Q: The target is a polymerase beta nucleotidyltransferase domain-containing protein from Campylobacterota.

Target sequence: MRLQRSEIDIIKSTLHEIIDDAKIFLFGSRTDDTKKGGDIDLFVQTRKSITLKDELKILSRMELRGIGRKIDLIIQTPQTPPQKLFETILKEGILL

Starting nanobody, numbered sequentially: EVQLVESGGGLVQAGGSLRLSCVASGITSIFILMAWYRQPPGNERDWVATISRYGIDYADSVKGRFTVSRDNAKNTLYLQMNSLEPEDTATYYCWDHLHRIWGQGTLVTVSS

The predicted pose of the binder on its target:
Amino acid sequence: MRLQRSEIDIIKSTLHEIIDDAKIFLFGSRTDDTKKGGDIDLFVQTRKSITLKDELKILSRMELRGIGRKIDLIIQTPQTPPQKLFETILKEGILL
Amino acid sequence: EVQLVESGGGLVQAGGSLRLSCVASGITSIFILMAWYRQPPGNERDWVATISRYGIDYADSVKGRFTVSRDNAKNTLYLQMNSLEPEDTATYYCWDHLHRIWGQGTLVTVSS
């Protein structure tokens, strides 16, 4: 999956407005070649508590600022239940 | 308003099985990331399993014996527990990460 520079800039600036310590990873490095998925899969690591309202605000701002593709956003906080995928993303995801 | 209610706990002999349910009410809504935890008597709450659209993961101590599933039409998360052992005795809780809420818990007691 490839992001345009403008998309990267929007994603980083928008996330950092609400989650100033965000570490932002792009994942979903392999989409099924038989499916045309345009979704942007983002994994955000933070030490801050993030509410549903914050999450929706982030997504809404990204769309308003020009992200035309669907965004799947996972935010890992200290309270996030473990999942194997998160370890893989932290090791192999693309840090933005 | 979102509420989680666990049920299905009880007394079972070692080697037995139980199926727990976690019913979400007050939502029409999104099971983006859910988890099962358990708290053995006198101990901290331990992670059991996570389910999201990216898959299901289990703690090593329950892998192969416990299975998580969900029924989105019923807003219900299930935990199928097989080959139960006395160390599985605990109060079991479900967690909705999106809403940051716990259920009230359901007690499972496994006798030897």

A: All structures and binding changes here are computed predictions, not laboratory measurements.

Q: Is the nanobody's Ala35Met variant predicted to bind more poorly than the starting design?

A: No, about equally. In CDR1, Ala35 rests against target Pro81, whereas methionine meets Gln83. The pose shifts, trading several contacts with target Pro81 and Pro82 for hydrogen bonds from binder Tyr37 to their backbones. The starting design remains the current lead.

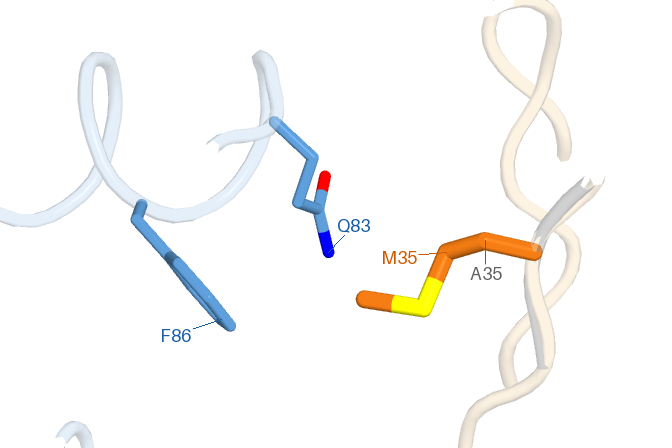
Ala35Met near target Gln83 and Phe86, with the old binder overlaid on the new pose (old side chain gray, new orange, target blue). Each close-up shows one of several predicted models, with close polar atoms joined by dashes; the discussion ignores those that don't recur across predictions.

Q: What is the net effect of His97Leu, in CDR3?

A: A large predicted loss. His97 hydrogen-bonds to target Thr80 and lies against Pro81; the variant cannot be placed reliably. Leucine lacks both a ring and a polar group, and either may matter.

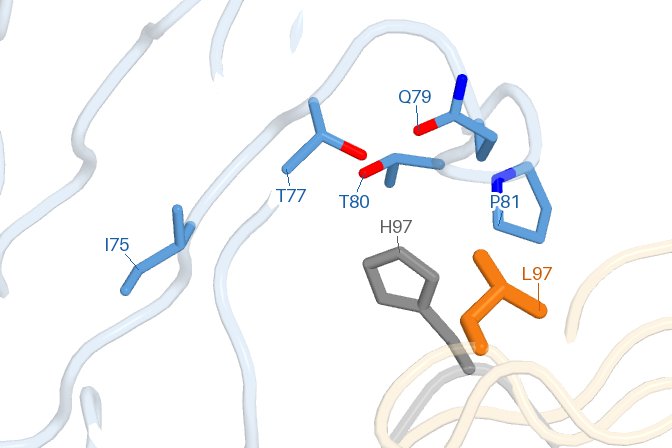
His97Leu, overlaid on the earlier pose, near target Thr80 and Pro81.

Q: Briefly: Thr50Val and binding?

A: It sharply impairs modelled binding. Thr50, in CDR2, touches target Pro81 and Gln83 and hydrogen-bonds to the Pro82 backbone. Valine is similarly shaped but yields no dependable pose, suggesting that the hydroxyl matters.

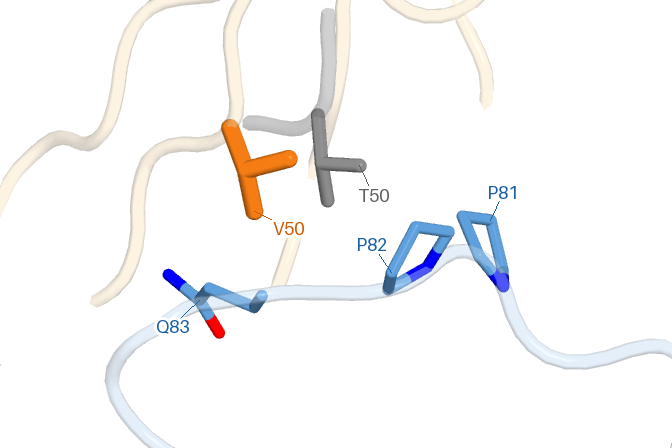
Thr50Val beside target Pro81, Pro82 and Gln83.

Q: Is complex formation favoured or disfavoured by Ala35Ser?

A: Strongly disfavoured in the prediction. Alanine's contact with target Pro81 gives way to an uncertain pose. Since the larger methionine is tolerated, polarity seems a likelier problem than size.

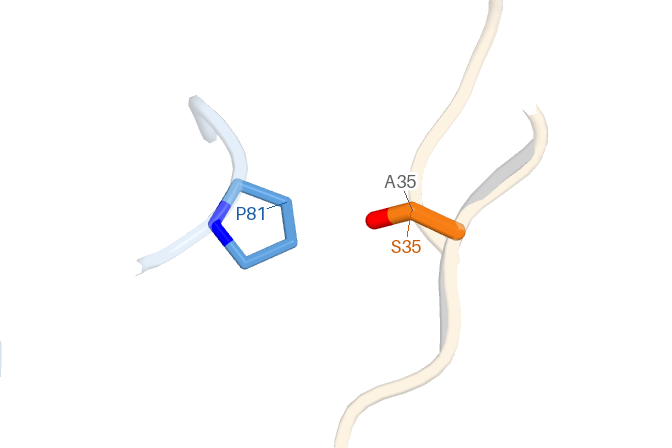
Ala35Ser, overlaid on the earlier pose, beside target Pro81.

Q: Should I expect Asp57Asn with His97Tyr to leave binding intact, or change it?

A: Expect a change, much for the worse. Asp57, in CDR2, contacts target Gln83 and Lys84 and hydrogen-bonds to the latter's backbone. The pair removes a negative charge near that lysine and replaces the histidine at target Thr80. No reliable pose emerges, and neither mutation can be singled out.

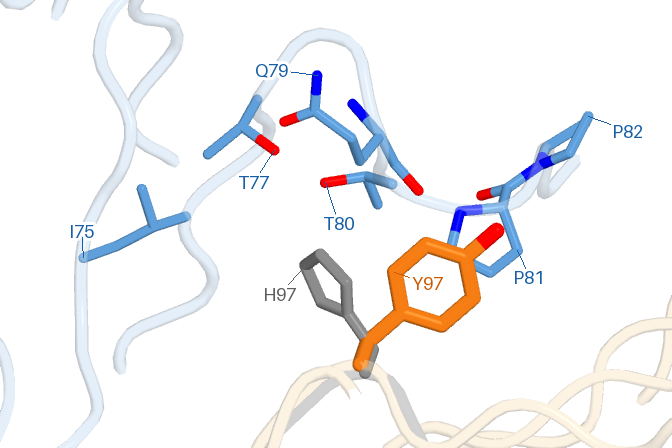
His97Tyr, overlaid on the earlier pose, near target Thr80 and Pro81.

Q: Is the His97Ala variant a poorer binder than the current lead?

A: Yes, far poorer by prediction, with no settled pose. A methyl group presumably cannot replace histidine's hydrogen bond to target Thr80 or its packing against Pro81.

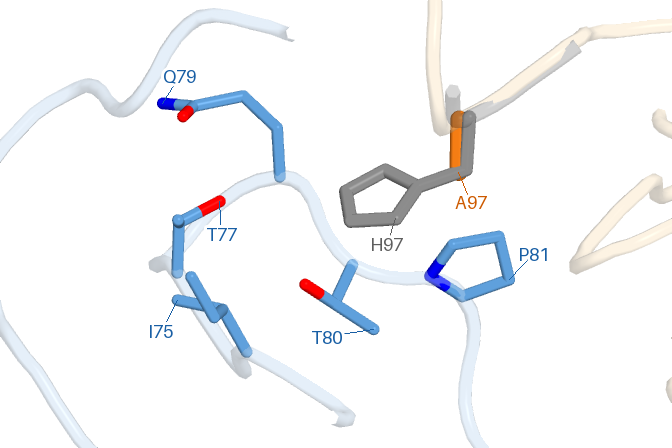
His97Ala, overlaid on the earlier pose, near target Thr80 and Pro81.

Q: What is the net effect of Leu98Met?

A: Essentially none is predicted. In CDR3, Leu98 leans on target Leu52, while methionine only grazes Leu52 and Glu55. Close packing here seems dispensable, and the current lead stands.

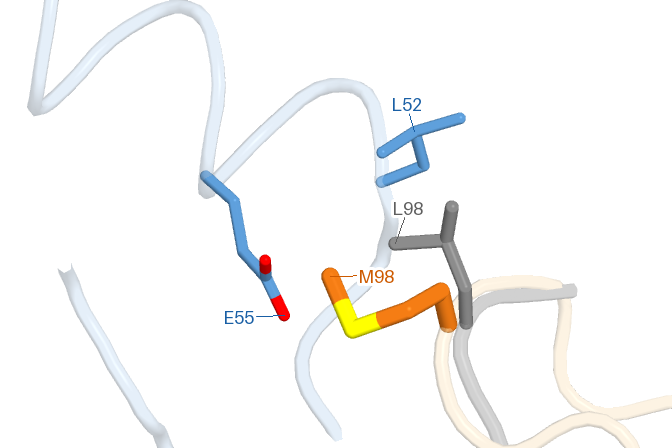
Leu98Met near target Leu52 and Glu55.

Q: Briefly: Tyr54Val plus Leu98Phe?

A: They severely impair predicted binding. Tyr54, in CDR2, covers target Phe27, Ile74 and Leu85, and Leu98 meets Leu52. The variant has no trustworthy pose. Valine may be too small for that hydrophobic patch, but the phenylalanine could also contribute.

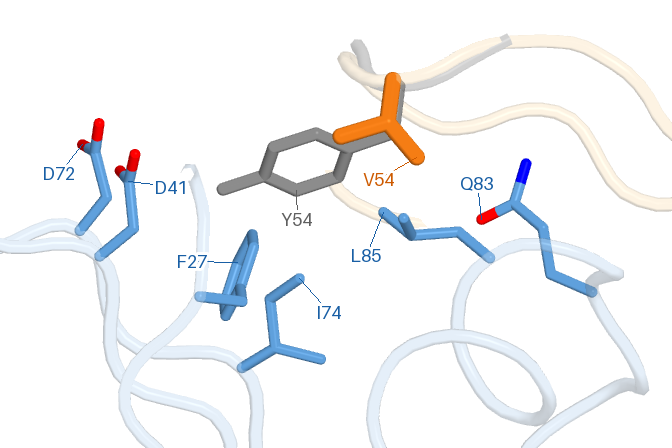
Tyr54Val, overlaid on the earlier pose, near target Phe27, Ile74 and Leu85.

Q: Does Leu33Lys with His99Tyr favour or disfavour the complex?

A: The pair strongly disfavours it in the model, leaving the pose unresolved. Leu33, in CDR1, sits against target Pro81 and Phe86, while His99, in CDR3, just brushes Leu52. A charge among nonpolar rings is a plausible cause, though neither mutation is tested alone.

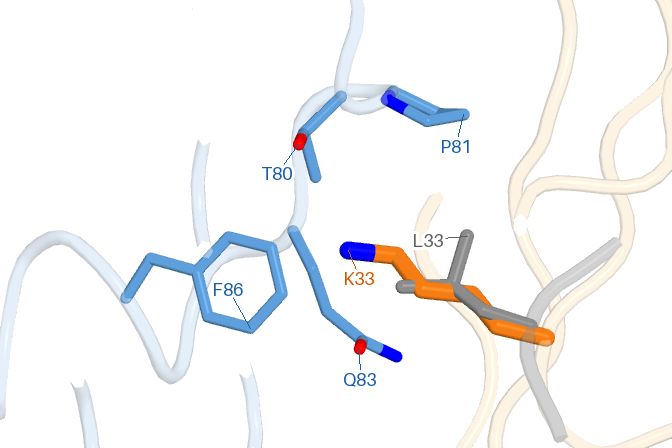
Leu33Lys, overlaid on the earlier pose, near target Pro81 and Phe86.

Q: Should I expect Arg100Lys to change binding?

A: Yes, the prediction changes for the better. In CDR3, Arg100 hydrogen-bonds to the backbone of target Ile50; lysine instead forms a salt bridge with Glu55, probably a better use of the positive charge. This design becomes the current lead.

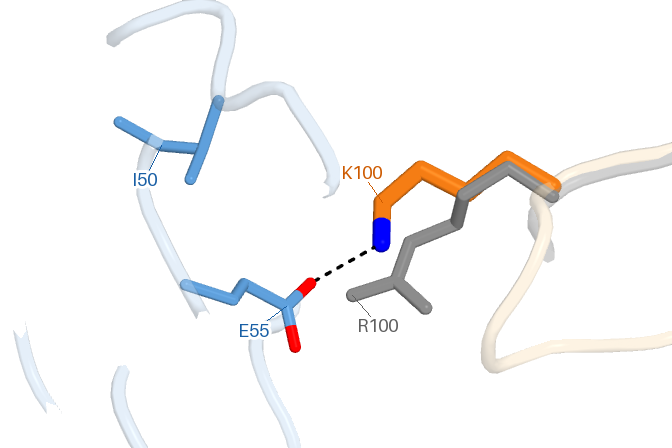
Arg100Lys near target Ile50 and Glu55, with the old binder overlaid on the new pose.

Q: Is the Arg53Tyr variant a poorer binder?

A: Yes, its predicted binding is much weaker. In the current lead, CDR2's Arg53 forms salt bridges with target Asp39, Asp41 and Asp72. Tyrosine merely lies against Asp72, suggesting that this acidic cluster needs a positive partner.

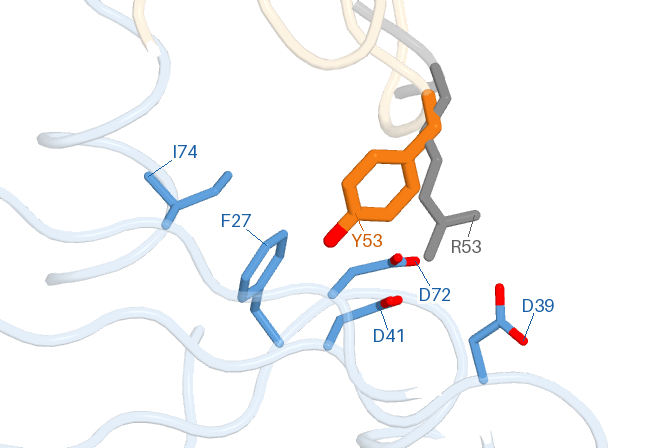
Arg53Tyr facing target Asp39, Asp41 and Asp72.

Q: What is the net effect of Tyr54Trp?

A: A computed gain in binding. Tyrosine now contacts target Phe27, Asp41 and Leu85, with a hydrogen bond to Asp41. Tryptophan keeps that bond and the Phe27 contact, giving up Leu85 for Asp72 and Ile74. Its broader ring probably covers these strands better. Binder Leu33 also gains contact with target Gln83 and Phe86, although binder Arg53 nears the like-charged target Lys70. This is the new current lead.

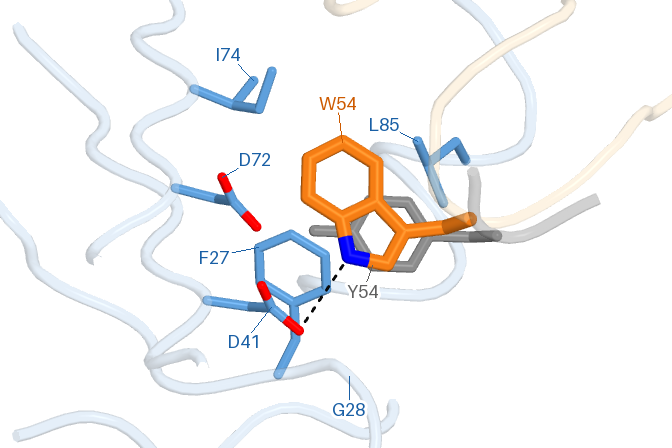
Tyr54Trp among target Phe27, Asp41, Asp72, Ile74 and Leu85.

Q: Briefly: Ser52Lys and binding?

A: It greatly impairs predicted binding. Ser52, in CDR2, hardly reaches target Leu85. Lysine forms a salt bridge with Asp41 and meets Asp72 and Ile74, but the pose shifts: binder Leu33 loses target Gln83 and Phe86, and binder Thr50 loses Gln83. New contacts elsewhere apparently cannot make up for the displacement.

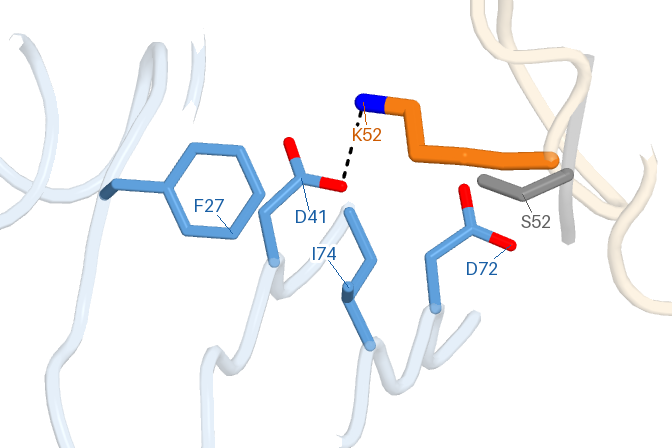
Ser52Lys near target Asp41, Asp72 and Ile74, with the old binder overlaid on the new pose.

Q: Is complex formation favoured by Ile32Phe with His99Phe?

A: Neither favoured nor disfavoured, in the model. The original residues only skim the target. Phe32, in CDR1, settles against target Asp72 and Ile74, and Phe99 against Leu52. Meanwhile, binder Leu33 trades target Gln83 for Ile74, and binder His97 loses its packing against target Thr80. Gains and losses may cancel, and neither mutation is kept.

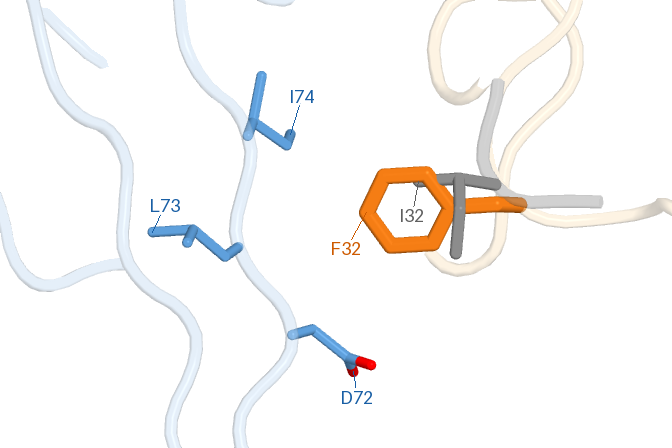
Ile32Phe beside target Asp72, Leu73 and Ile74.

Q: Should I expect Leu98Arg to leave binding intact?

A: Yes, it is predicted to stay about the same. Arginine retains leucine's contact with target Leu52 and adds a salt bridge to Glu55, while binder His97 loses target Phe86. The bridge may add little because binder Lys100 already pairs with Glu55. Leucine stays.

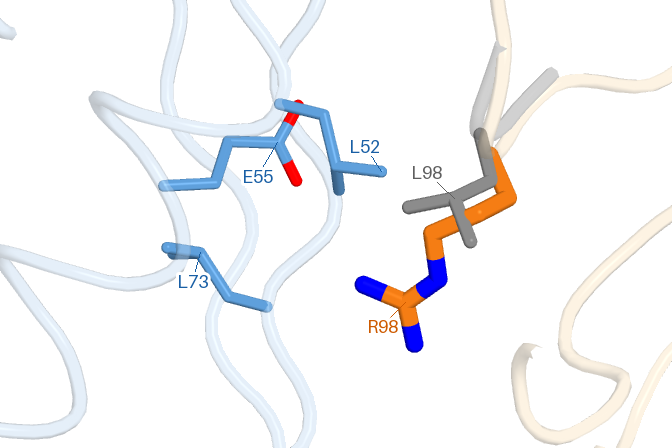
Leu98Arg near target Leu52 and Glu55.

Q: Is the design with Arg53Ile and Leu98Met a poorer binder?

A: Yes, far poorer in the prediction, and its placement is uncertain. Arg53 pairs with target Asp39 and Asp72, and Leu98 touches Leu52. Methionine alone is tolerated in the starting design, so the missing charge at 53 is the likelier cause.

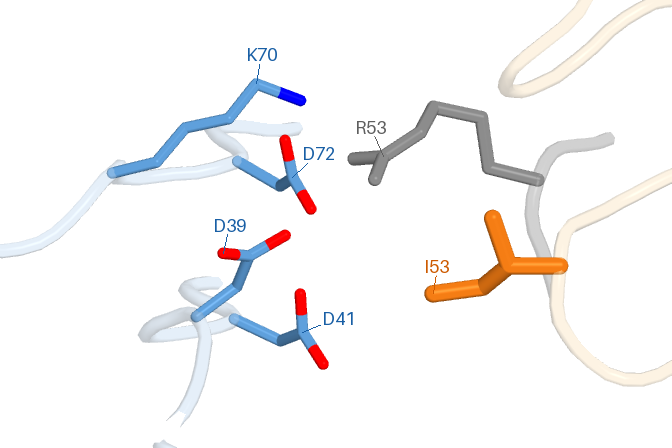
Arg53Ile near target Asp39, Asp41, Lys70 and Asp72.

Q: What is the net effect of Trp54Ile?

A: A large modelled loss. Isoleucine keeps target Phe27 but loses Asp72, Ile74 and the Asp41 hydrogen bond. Binder His97 also slips off target Thr80 and Phe86. Hydrophobicity alone seems insufficient at 54.

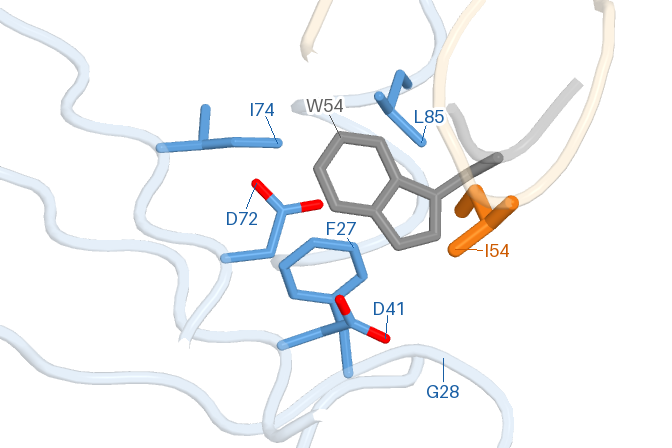
Trp54Ile near target Phe27, Asp41, Asp72 and Ile74.

Q: Briefly: Arg53Lys with His97Tyr?

A: Together they improve predicted binding. Lys53 keeps the salt bridge to target Asp72, loses the one to Asp39 and remains near Lys70. In the current lead, His97 touches target Ile74, Thr80 and Phe86 and hydrogen-bonds to the Ile75 backbone. Tyrosine retains Ile74 and Ile75, lets go of the others and hydrogen-bonds to Glu55. Binder Trp95 picks up target Thr80, while binder Leu98 leaves target Leu52.

Neither mutation can take sole credit, and both enter the current lead. The earlier loss with His97Tyr may therefore reflect Asp57Asn or the different background.

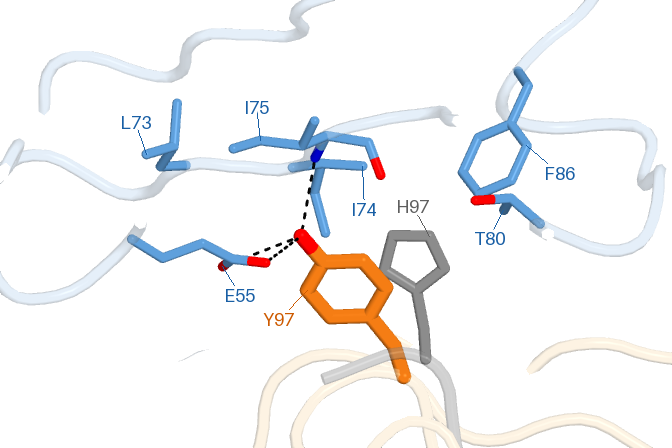
His97Tyr near target Glu55, Ile74, Ile75, Thr80 and Phe86.

Q: Is the complex favoured or disfavoured by Trp54Gly?

A: Heavily disfavoured by prediction, with no convincing pose. Glycine removes the ring spanning target Phe27, Asp41, Asp72 and Ile74, along with its hydrogen bond, and may also loosen the loop.

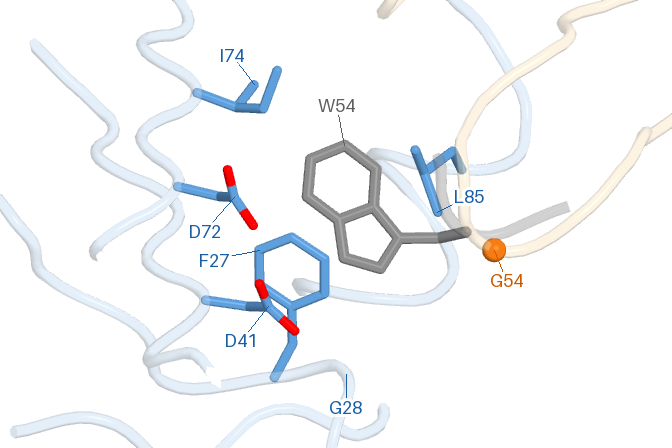
Trp54Gly, overlaid on the earlier pose, near target Phe27, Asp41, Asp72 and Ile74.

Q: Which design is best overall?

A: The one carrying Arg53Lys, Tyr54Trp, His97Tyr and Arg100Lys. It is predicted to bind far better than the start, with a confidently modelled interface.

Final sequence: EVQLVESGGGLVQAGGSLRLSCVASGITSIFILMAWYRQPPGNERDWVATISKWGIDYADSVKGRFTVSRDNAKNTLYLQMNSLEPEDTATYYCWDYLHKIWGQGTLVTVSS

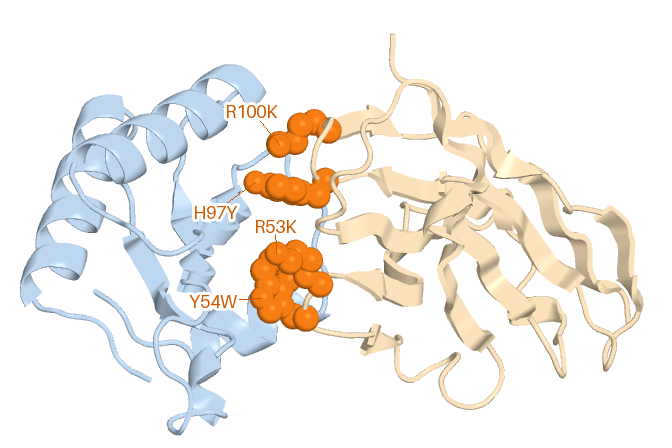
The final complex, with the target pale blue, the binder pale orange and the changed side chains as orange spheres.

Q: What does this target want from a binder?

A: The predictions favour a large, hydrogen-bonding aromatic at binder position 54, ideally tryptophan, over target Phe27, Asp41 and Ile74. They favour a positive charge at 53 facing target Asp72, and lysine at 100 facing Glu55. Position 97 appears to need a polar ring, with tyrosine doing well alongside Lys53.

The target's stretch from Thr80 to Phe86 is held by binder Leu33, Tyr37, Trp47, Thr50, Asp57, Trp95 and Trp102. The hydroxyl at 50 looks important; support for Leu33 and Asp57 comes from paired mutations, and the others are untested. Positions 32, 98 and 99 seem more forgiving.

The predictions argue against aliphatic residues or glycine at 54, neutral residues at 53, leucine or alanine at 97, serine at 35 and lysine at 52, where a new salt bridge comes with a displaced binder.